Target, a transcriptional regulator from Micrococcales (possibly one domain of it): MPELAVNEVLHAPVRLNIMAALASIGPGDRISYSRLQEVLEVTSGNLTSHLRKLEEAGYIHQEKRFVKRSPVTEVRLSKRGLREFDSYIEQLRGFLDGVDECRTQTSGHPHDARTR
Starting binder, a nanobody: QVQLVETGGGLVQTGGSLRLSCKASGRTSYVAAIGWFRQAPGKERDFVAKIKASSGRTTYADSVKGRFTISRDNASNMVYLLMNNLKPEDTAVYYCAADVNPFALSDEAEQYLYWGQGTQVTVSS

Predicted complex (target, then binder):
């Protein structure tokens, strides 16, 4: 059975999705709280709690700003957050690839070859 | 950031075929799935098909199953939508979209973070 070293902060699906969004954007850019909530299937209370946990771990930064006279919270990835996310995702992909290799293939998947 | 550019749209007769292309660039290693959506005038964006980056598994809307094929060329970083047996109801603007959720579970447009500009497909009688 493949082994996955659990990162307790990134283990939660919502926190992993937040980090995936931030990593795709890049550490030099920001995304608003409202855009994150729109992309993620979470309530605002839930998102706030997860962002706090990520910030406490040093993985993200949150900044409050005013845009068109409305308060906006913007989120960006830290350098440590990027390193930890990349490491965890590499491990997760290795784990999932190992599980997939153990499964019986039941469809014409991308290589046209069938495996047992 | 991730950029997506669609090409290959156009005018085609009922029963014809067309192949759409989506070129992804930028931070593409963080893309979990590429999907195609379509939007007819006055309607919401509807899911058409997706392909997962890691496994290559594909998912299709019922309305296009058996007629459309989504595929990926790893060497060119391209995703294709081959559309066969086209019908007038397939007329729409077709969008390529990228989902960064590591599990790539959603067929809902709202869950896709990145979008191309769209390409028009028109199927004439």
């Amino acid at each position: 059975m493949p082994e996955l070293a659990v990162n307790e902060v990134l283990h939660a699906p919502v926190r992993l999705n937040i980090m995936a969004a931030l990593a795709s954007i890049g550490p030099g850019d920001r995304i608003s709280y409202s855009r994150l909530q729109e992309v993620l299937e979470v309530t605002s209370g839930n998102l706030t709690s997860h962002l706090r946990k990520l910030e406490e771990a040093g993985y993200i930064h949150q900044e409050k700003r005013f845009v068109k006279r409305s308060p906006v919270t913007e989120v960006r990835l830290s350098k440590r957050g990027l390193r930890e996310f990349d490491s965890y995702i590499e491990q997760l992909r290795g784990f999932l690839d190992g599980v997939d290799e153990c499964r019986t293939q039941t469809s014409g998947h991308p290589h046209d070859a069938r495996t047992r | 950031q991730v950029q997506l550019v669609e090409t290959g749209g156009g005018l085609v007769q009922t029963g014809g075929s067309l192949r759409l292309s989506c070129k992804a660039s930028g931070r593409t290693s963080y893309v979990a799935a590429i999907g195609w959506f379509r939007q007819a005038p006055g309607k919401e964006r509807d899911f058409v098909a997706k392909i997962k980056a890691s496994s290559g598994r594909t998912t299709y809307a019922d309305s296009v199953k058996g007629r459309f094929t989504i595929s990926r060329d790893n060497a060119s970083n391209m995703v294709y939508l081959l559309m066969n047996n086209l019908k007038p109801e397939d007329t729409a603007v077709y969008y390529c979209a990228a989902d960064v959720n590591p599990f790539a579970l959603s067929d809902e447009a709202e869950q896709y973070l990145y979008w191309g500009q769209g390409t028009q497909v028109t199927v004439s009688s």

Residue numbers run sequentially along each chain as shown, not by an antibody numbering scheme. Every structure and every binding outcome described here is computed; none has been measured.

The site on the target is a largely helical surface with a mixed character. Pro13, Leu16, Ala20, Ala21 and Ala23 give it small, apolar ground; Asn17 and Ser24 add polar points; Ile25 lies beside a loop running through Gly26, Pro27 and Asp29. Arg35, Glu38 and Glu41 form a charged edge around Val39 and Leu40, and Phe85 and Asp86 lie on another helix. In the starting model, the binder's Gln1 pairs backbone to backbone with Ser24 and Ile25. Its first CDR loop contributes Arg27 and Tyr30, and its long third loop supplies most of the rest, from Val100 to Tyr114.

Trial 1 is R27V, in the first CDR loop. Our model suggests that R27V strongly hinders recognition of the target, so the starting design remains the reference. In that design, Arg27 hydrogen-bonds to the backbone of the target's Ala23 and lies against Ser24 and Gly26. Valine cannot form a side-chain hydrogen bond, which probably explains much of the loss. The model finds no reliable placement for the variant, so its new contacts cannot be read.

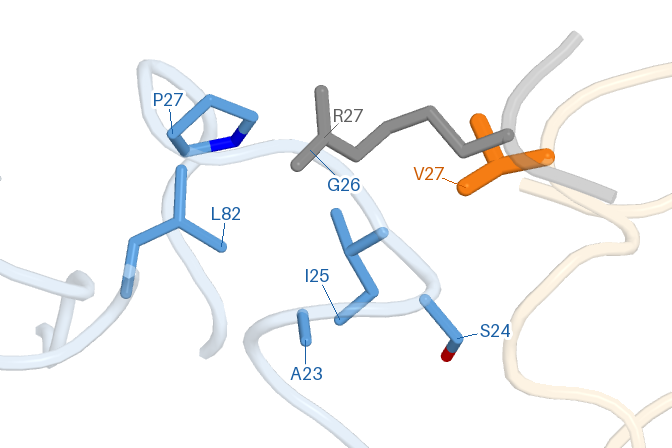
R27V in close-up, with the old side chain in gray, the new one in orange, and the target's Ala23, Ser24, Ile25, Gly26, Pro27 and Leu82 in blue. Here and below, any dashes link polar atoms that lie close in one sampled model; a bond that most other predictions lack is treated as absent in the text.

Trial 2 is Y114D, near the end of the third CDR loop. The Y114D variant, modelled in complex with the target, is seemingly a much weaker binder, and the reference stands. Tyr114 rests on the target's Ser24 and hydrogen-bonds to it, and also to the backbone of Ser24 and Ile25. Aspartate is smaller, charged and without an aromatic ring, so it likely cannot replace that combination of packing and polar contact. Again no dependable pose emerges.

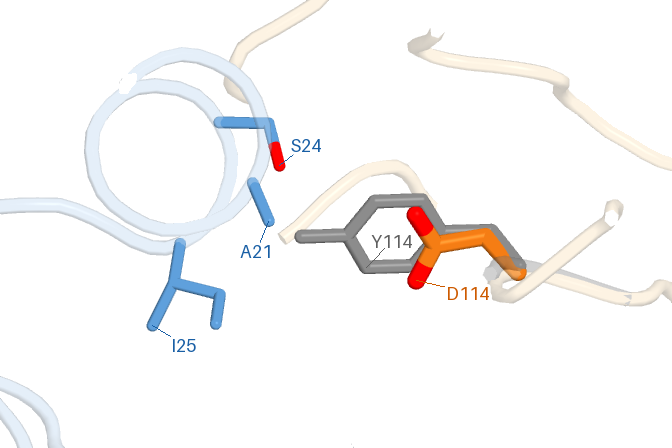
Y114D laid onto the earlier design's pose, beside the target's Ala21, Ser24 and Ile25.

Trial 3 is L113E, the neighboring position. Set against the reference, L113E is predicted to underperform it by a wide margin, and is not kept. Leu113 packs on the target's Ala21, while its backbone hydrogen-bonds to Arg35. The likely problem is a charged side chain where an apolar one met alanine. The proximity of a basic arginine does not rescue the swap in the model, which gives no trustworthy pose.

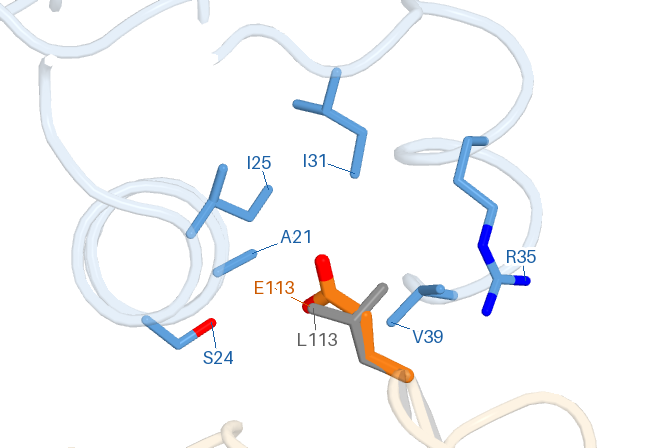
L113E laid onto the earlier design's pose, with the target's Ala21, Ser24, Ile25, Ile31, Arg35 and Val39.

Trial 4 joins two swaps in the third CDR loop, D99Y and E110K. Applied to the reference, the pair is predicted to favor binding, a plain improvement, and the doubly changed design becomes the new reference. Residue 99 has no steady contact with the target before or after. Glu110 only grazes Glu38 and Val39; Lys110 packs on Glu38, and its backbone hydrogen-bonds to Arg35. Removing a negative charge beside an acidic residue is a reasonable explanation, though the two swaps are not tested separately. Elsewhere, Asn101 gains a hydrogen bond to the backbone of Val39, and Phe103 gains packing on Pro13 and a backbone hydrogen bond to Asn17.

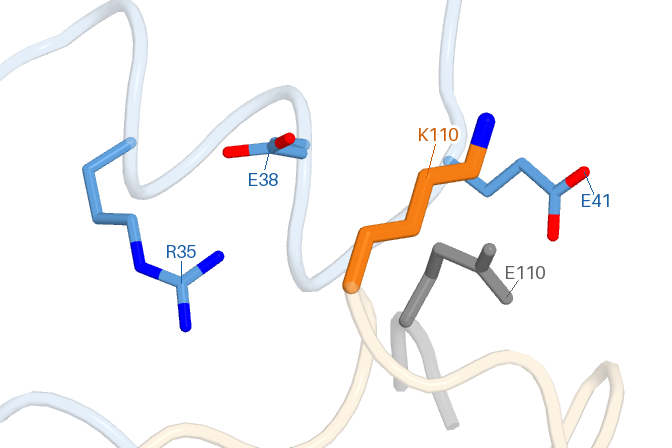
E110K in close-up, with the target's Arg35, Glu38 and Glu41.

Trial 5 combines K110I and Y114Q. With both in place, target binding is predicted to be greatly diminished, and the reference is unchanged. Lys110 had packed on Glu38 and Tyr114 had held Ser24 and Ile25. Glutamine is polar but lacks tyrosine's aromatic ring, a plausible source of trouble, yet the pair cannot show how much each swap contributes. The model offers no pose firm enough to compare contacts.

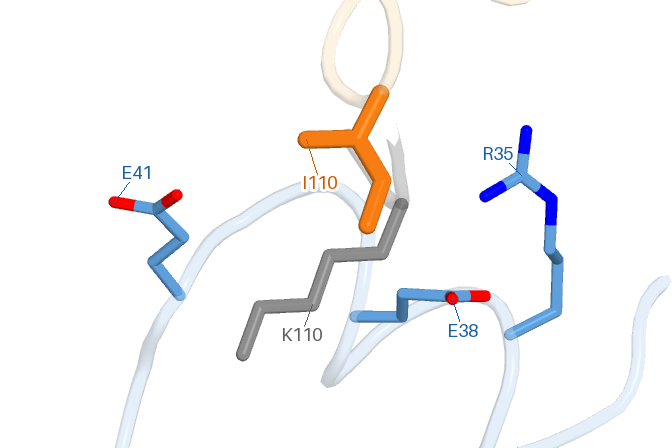
K110I in close-up, with the target's Arg35, Glu38 and Glu41.

Trial 6 is K110M alone. Should K110M be adopted, the target is expected to be held about equally tightly; the reference keeps its lysine. Met110 retains the packing on Glu38 and the backbone hydrogen bond to Arg35. The positive charge therefore seems dispensable here, which fits the idea that losing the original glutamate matters more than gaining a lysine.

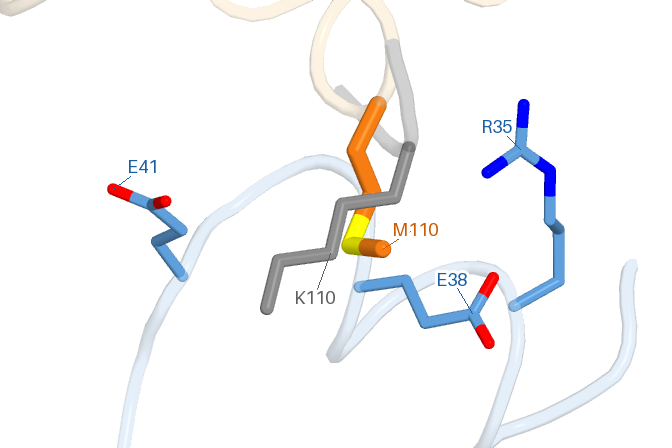
K110M in close-up, with the target's Arg35, Glu38 and Glu41.

Trial 7 is F103Y, in the middle of the third CDR loop. Our model suggests that F103Y hinders recognition of the target, a plain loss, so phenylalanine stays. Phe103 packs on Pro13, Leu16 and Asn17, with a backbone hydrogen bond to Asn17. Tyr103 still meets Pro13 and Leu16 but loses both contacts with Asn17, and the binder's Gln111 loses its hydrogen bond to the backbone of Val39. The added hydroxyl may sit poorly against this mostly apolar patch.

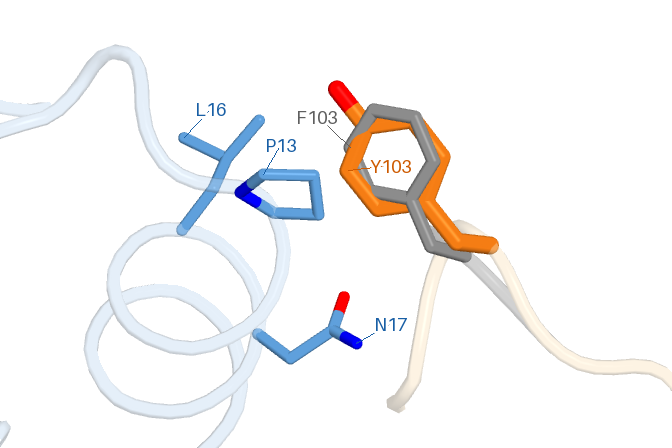
F103Y in close-up, with the target's Pro13, Leu16 and Asn17.

Trial 8 is L105Q, two residues further on. The L105Q variant, modelled in complex with the target, is seemingly a stronger binder by a plain margin, and it becomes the new reference. Leu105 makes only slight contact with Leu40 and Glu41, and Gln105 has no steady contact at all. Gln111 gains packing on Val39, but the swapped residue's own contacts do not explain the improvement.

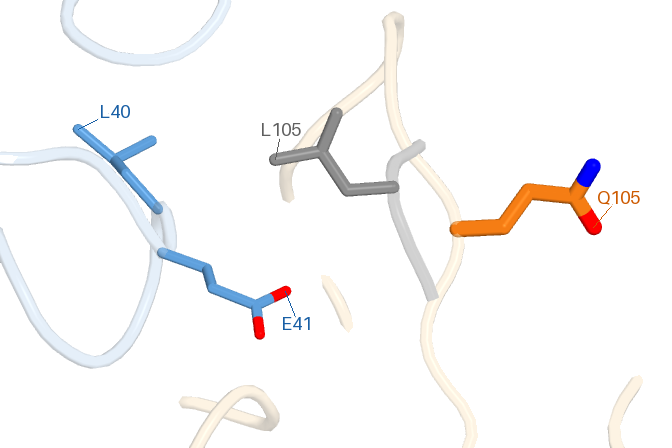
L105Q in close-up, with the target's Leu40 and Glu41.

Trial 9 pairs F103N with A104V. Set against the reference, the pair is predicted to underperform it plainly, and is dropped. Phe103 now packs on Pro13 and Leu16 and keeps its backbone hydrogen bond to Asn17; Asn103 merely skims all three residues. Residue 104 touches Asn17 lightly in either form. The loss of a large apolar side chain is the likelier cause, though this pair alone does not prove it.

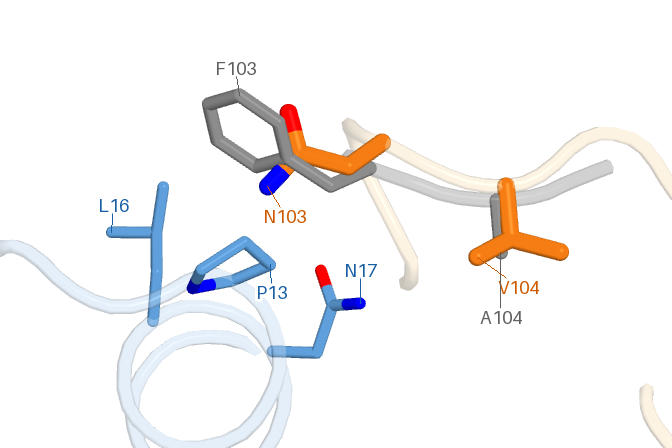
F103N and A104V in close-up, with the target's Pro13, Leu16 and Asn17.

Trial 10 is F103N by itself. Applied to the reference, F103N is predicted to disfavor binding, again plainly, and the reference holds. Asn103 hydrogen-bonds to Asn17, and the binder's Asn101 does too, but the packing on Pro13 and Leu16 is gone, along with Asn101's bond to the backbone of Val39 and Gln111's packing there. New polar contacts seemingly do not repay the lost apolar ones.

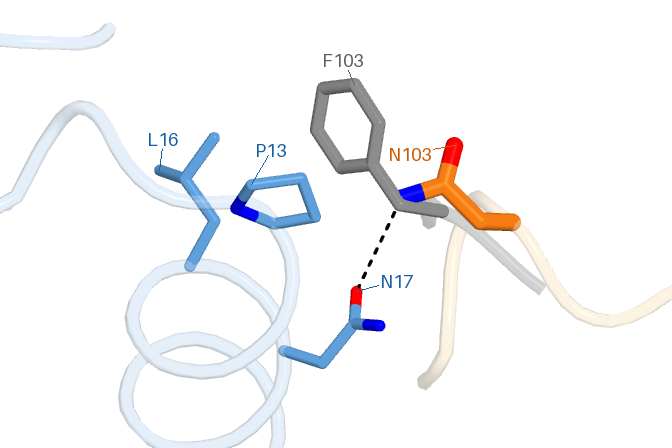
F103N in close-up, with the target's Pro13, Leu16 and Asn17.

Trial 11 joins S54E, in the second CDR loop, with P102S, in the third. With both in place, target binding is predicted to be plainly diminished, and neither is kept. Residue 54 has no steady contact in either form. Pro102 packs on Asn17 and Ala20; Ser102 offers only a backbone hydrogen bond to Asn17, and Phe103 loses its own. Serine's smaller, polar side chain suits Ala20 less well, but a contribution from S54E cannot be excluded.

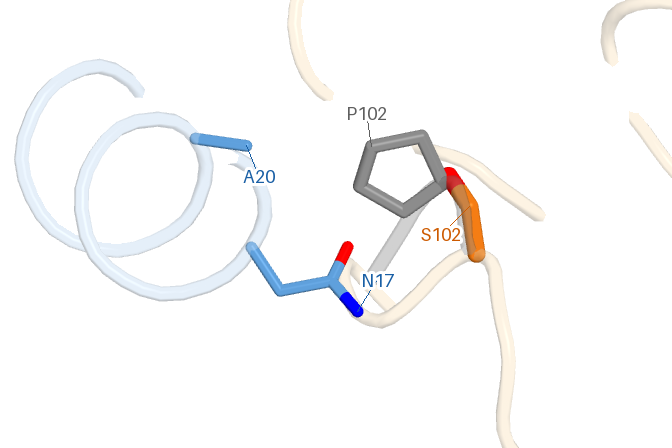
P102S in close-up, with the target's Asn17 and Ala20.

Trial 12 pairs F103N with L113M. Should both be adopted, the target is expected to be held more weakly, by a plain margin, so the reference stays. Asn103 contacts Asn17 but no longer Pro13 or Leu16. Leu113 packs on Ile25, whereas Met113 reaches Ala21, Ile25 and Val39. That wider apolar contact does not offset the pair's overall loss; since F103N is also unfavorable alone, L113M itself remains unjudged.

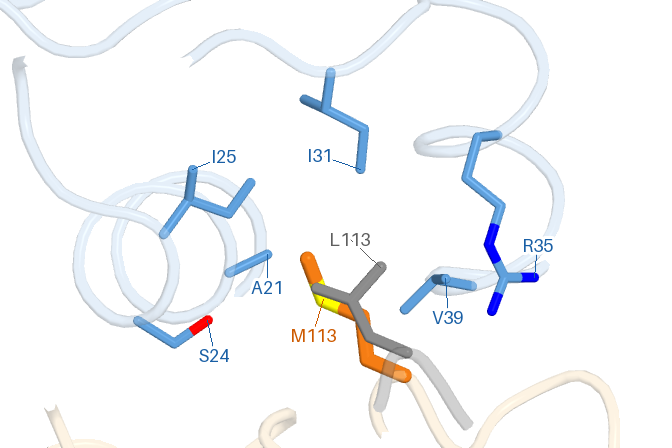
L113M in close-up, with the target's Ala21, Ser24, Ile25, Ile31, Arg35 and Val39.

Trial 13 combines Y30I, in the first CDR loop, with V100L, in the third. Our model suggests that the pair strongly hinders recognition of the target, and the reference is retained. Tyr30 packs on Ala23, Ser24, Phe85 and Asp86 and hydrogen-bonds to Asp86; Val100 packs on Ala21. Isoleucine has neither an aromatic ring nor a hydroxyl, so its arrival may account for much of the loss, but the larger leucine could also contribute. No sound pose is available to separate them.

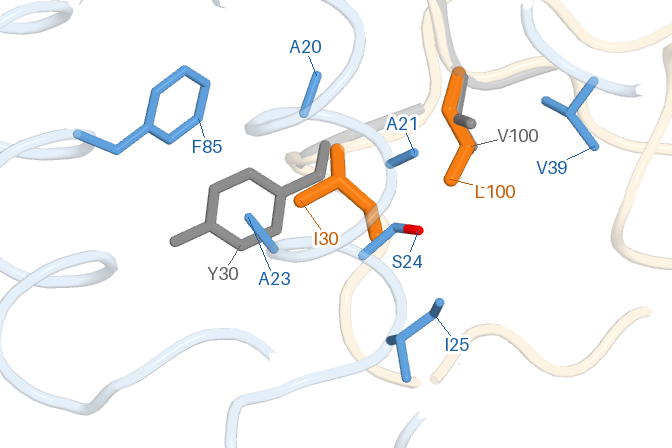
Y30I and V100L laid onto the earlier design's pose, with the target's Ala20, Ala21, Ala23, Ser24, Ile25, Val39 and Phe85.

Trial 14 is S54N, in the second CDR loop. The S54N variant, modelled in complex with the target, is seemingly no different as a binder, and the reference keeps serine. Ser54 has no steady contact, and Asn54 only grazes Arg93. One small polar residue replaces another at the margin of the interface, so little change is unsurprising.

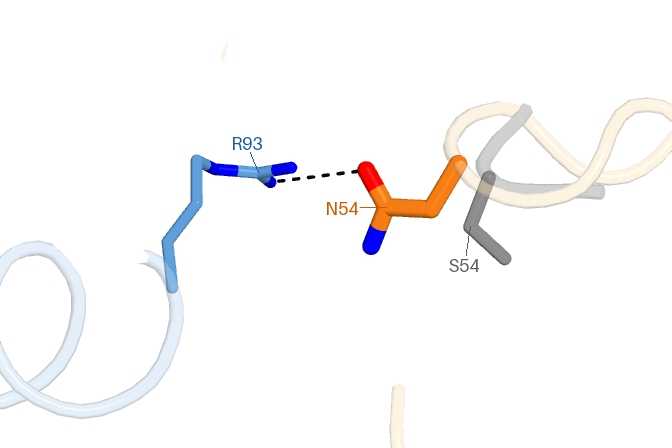
S54N in close-up, with the target's Arg93.

Trial 15 joins N101I and K110H, both in the third CDR loop. Set against the reference, the pair is predicted to match it closely, and the reference is left as it is. Asn101 packs on Asn17 and hydrogen-bonds to the backbone of Val39; Ile101 gives up that bond but packs on Asn17, Val39 and Leu40. His110 preserves the packing on Glu38 and the backbone bond to Arg35. Apolar contact may compensate for the lost hydrogen bond, although opposing effects of the two swaps could also cancel.

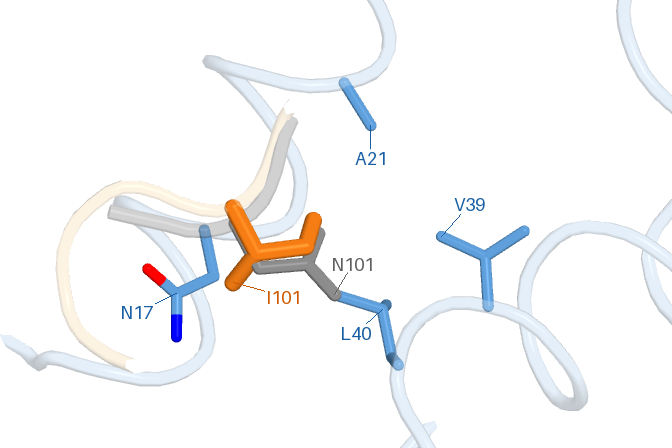
N101I in close-up, with the target's Asn17, Ala21, Val39 and Leu40.

Trial 16 pairs Y112D with L113S. Applied to the reference, the pair is predicted to disfavor binding strongly, and it is rejected. Tyr112 hydrogen-bonds to Arg35 through its backbone, while Leu113 packs on Ile25. Serine removes most of the apolar surface facing that isoleucine, a likely part of the damage, but the share due to Y112D is unknown. The model yields no reliable arrangement.

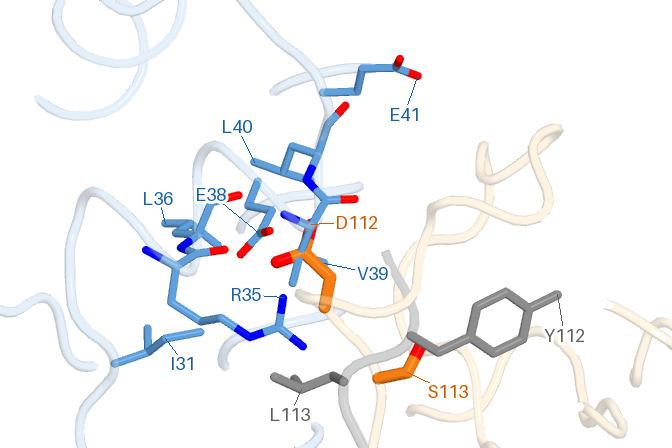
Y112D and L113S laid onto the earlier design's pose, with the target's Ile31, Arg35, Leu36, Glu38, Val39, Leu40 and Glu41.

The best design overall is therefore the one reached with L105Q, carrying D99Y, L105Q and E110K. It is predicted to bind far better than the starting nanobody.

Final binder: QVQLVETGGGLVQTGGSLRLSCKASGRTSYVAAIGWFRQAPGKERDFVAKIKASSGRTTYADSVKGRFTISRDNASNMVYLLMNNLKPEDTAVYYCAAYVNPFAQSDEAKQYLYWGQGTQVTVSS

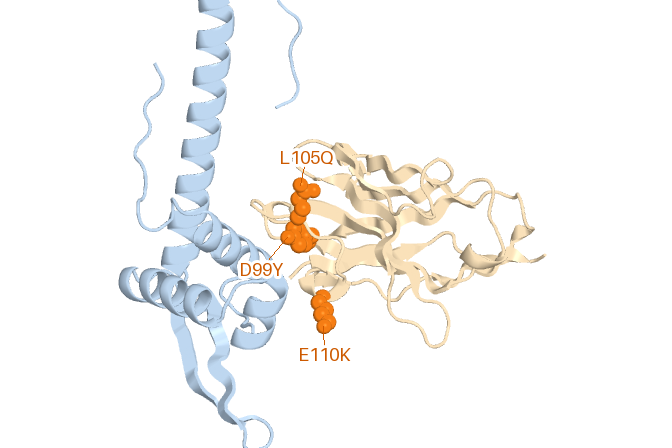
The whole final complex, with the target in pale blue, the binder in pale orange, and the side chains that differ from the start as orange spheres.

What the predictions favor is a binder that matches this surface patch by patch. Around Ser24, they favor Tyr114, which combines an aromatic ring with hydrogen bonding; aspartate fails there alone, and glutamine fails in a pair. Arg27 appears valuable for its bond to Ala23's backbone, though only valine has been tried instead. Tyr30 suits the ground between Ala23 and Asp86, with the caution that its replacement was tested only alongside V100L.

Against Pro13 and Leu16, position 103 wants a fully apolar aromatic side chain: both tyrosine and asparagine cost binding in the model. Next to it, Pro102 looks worth keeping, though serine was tried only together with S54E. Position 113 calls for an apolar side chain facing Ala21 and Ile25. Glutamate is strongly unfavorable there, serine shares in a failed pair, and methionine remains open.

Beside Glu38, position 110 accepts lysine or methionine, and probably histidine, so avoiding an acidic residue seems to matter more than supplying a positive charge. Position 101 may tolerate either asparagine or isoleucine. At the margins, glutamine is preferred to leucine at 105 for reasons the contacts leave unclear, and position 54 accepts serine or asparagine. Above all, the predictions advise against placing charge or small polar groups where the target offers apolar ground, and against giving up the tyrosine and arginine contacts around Ala23 and Ser24.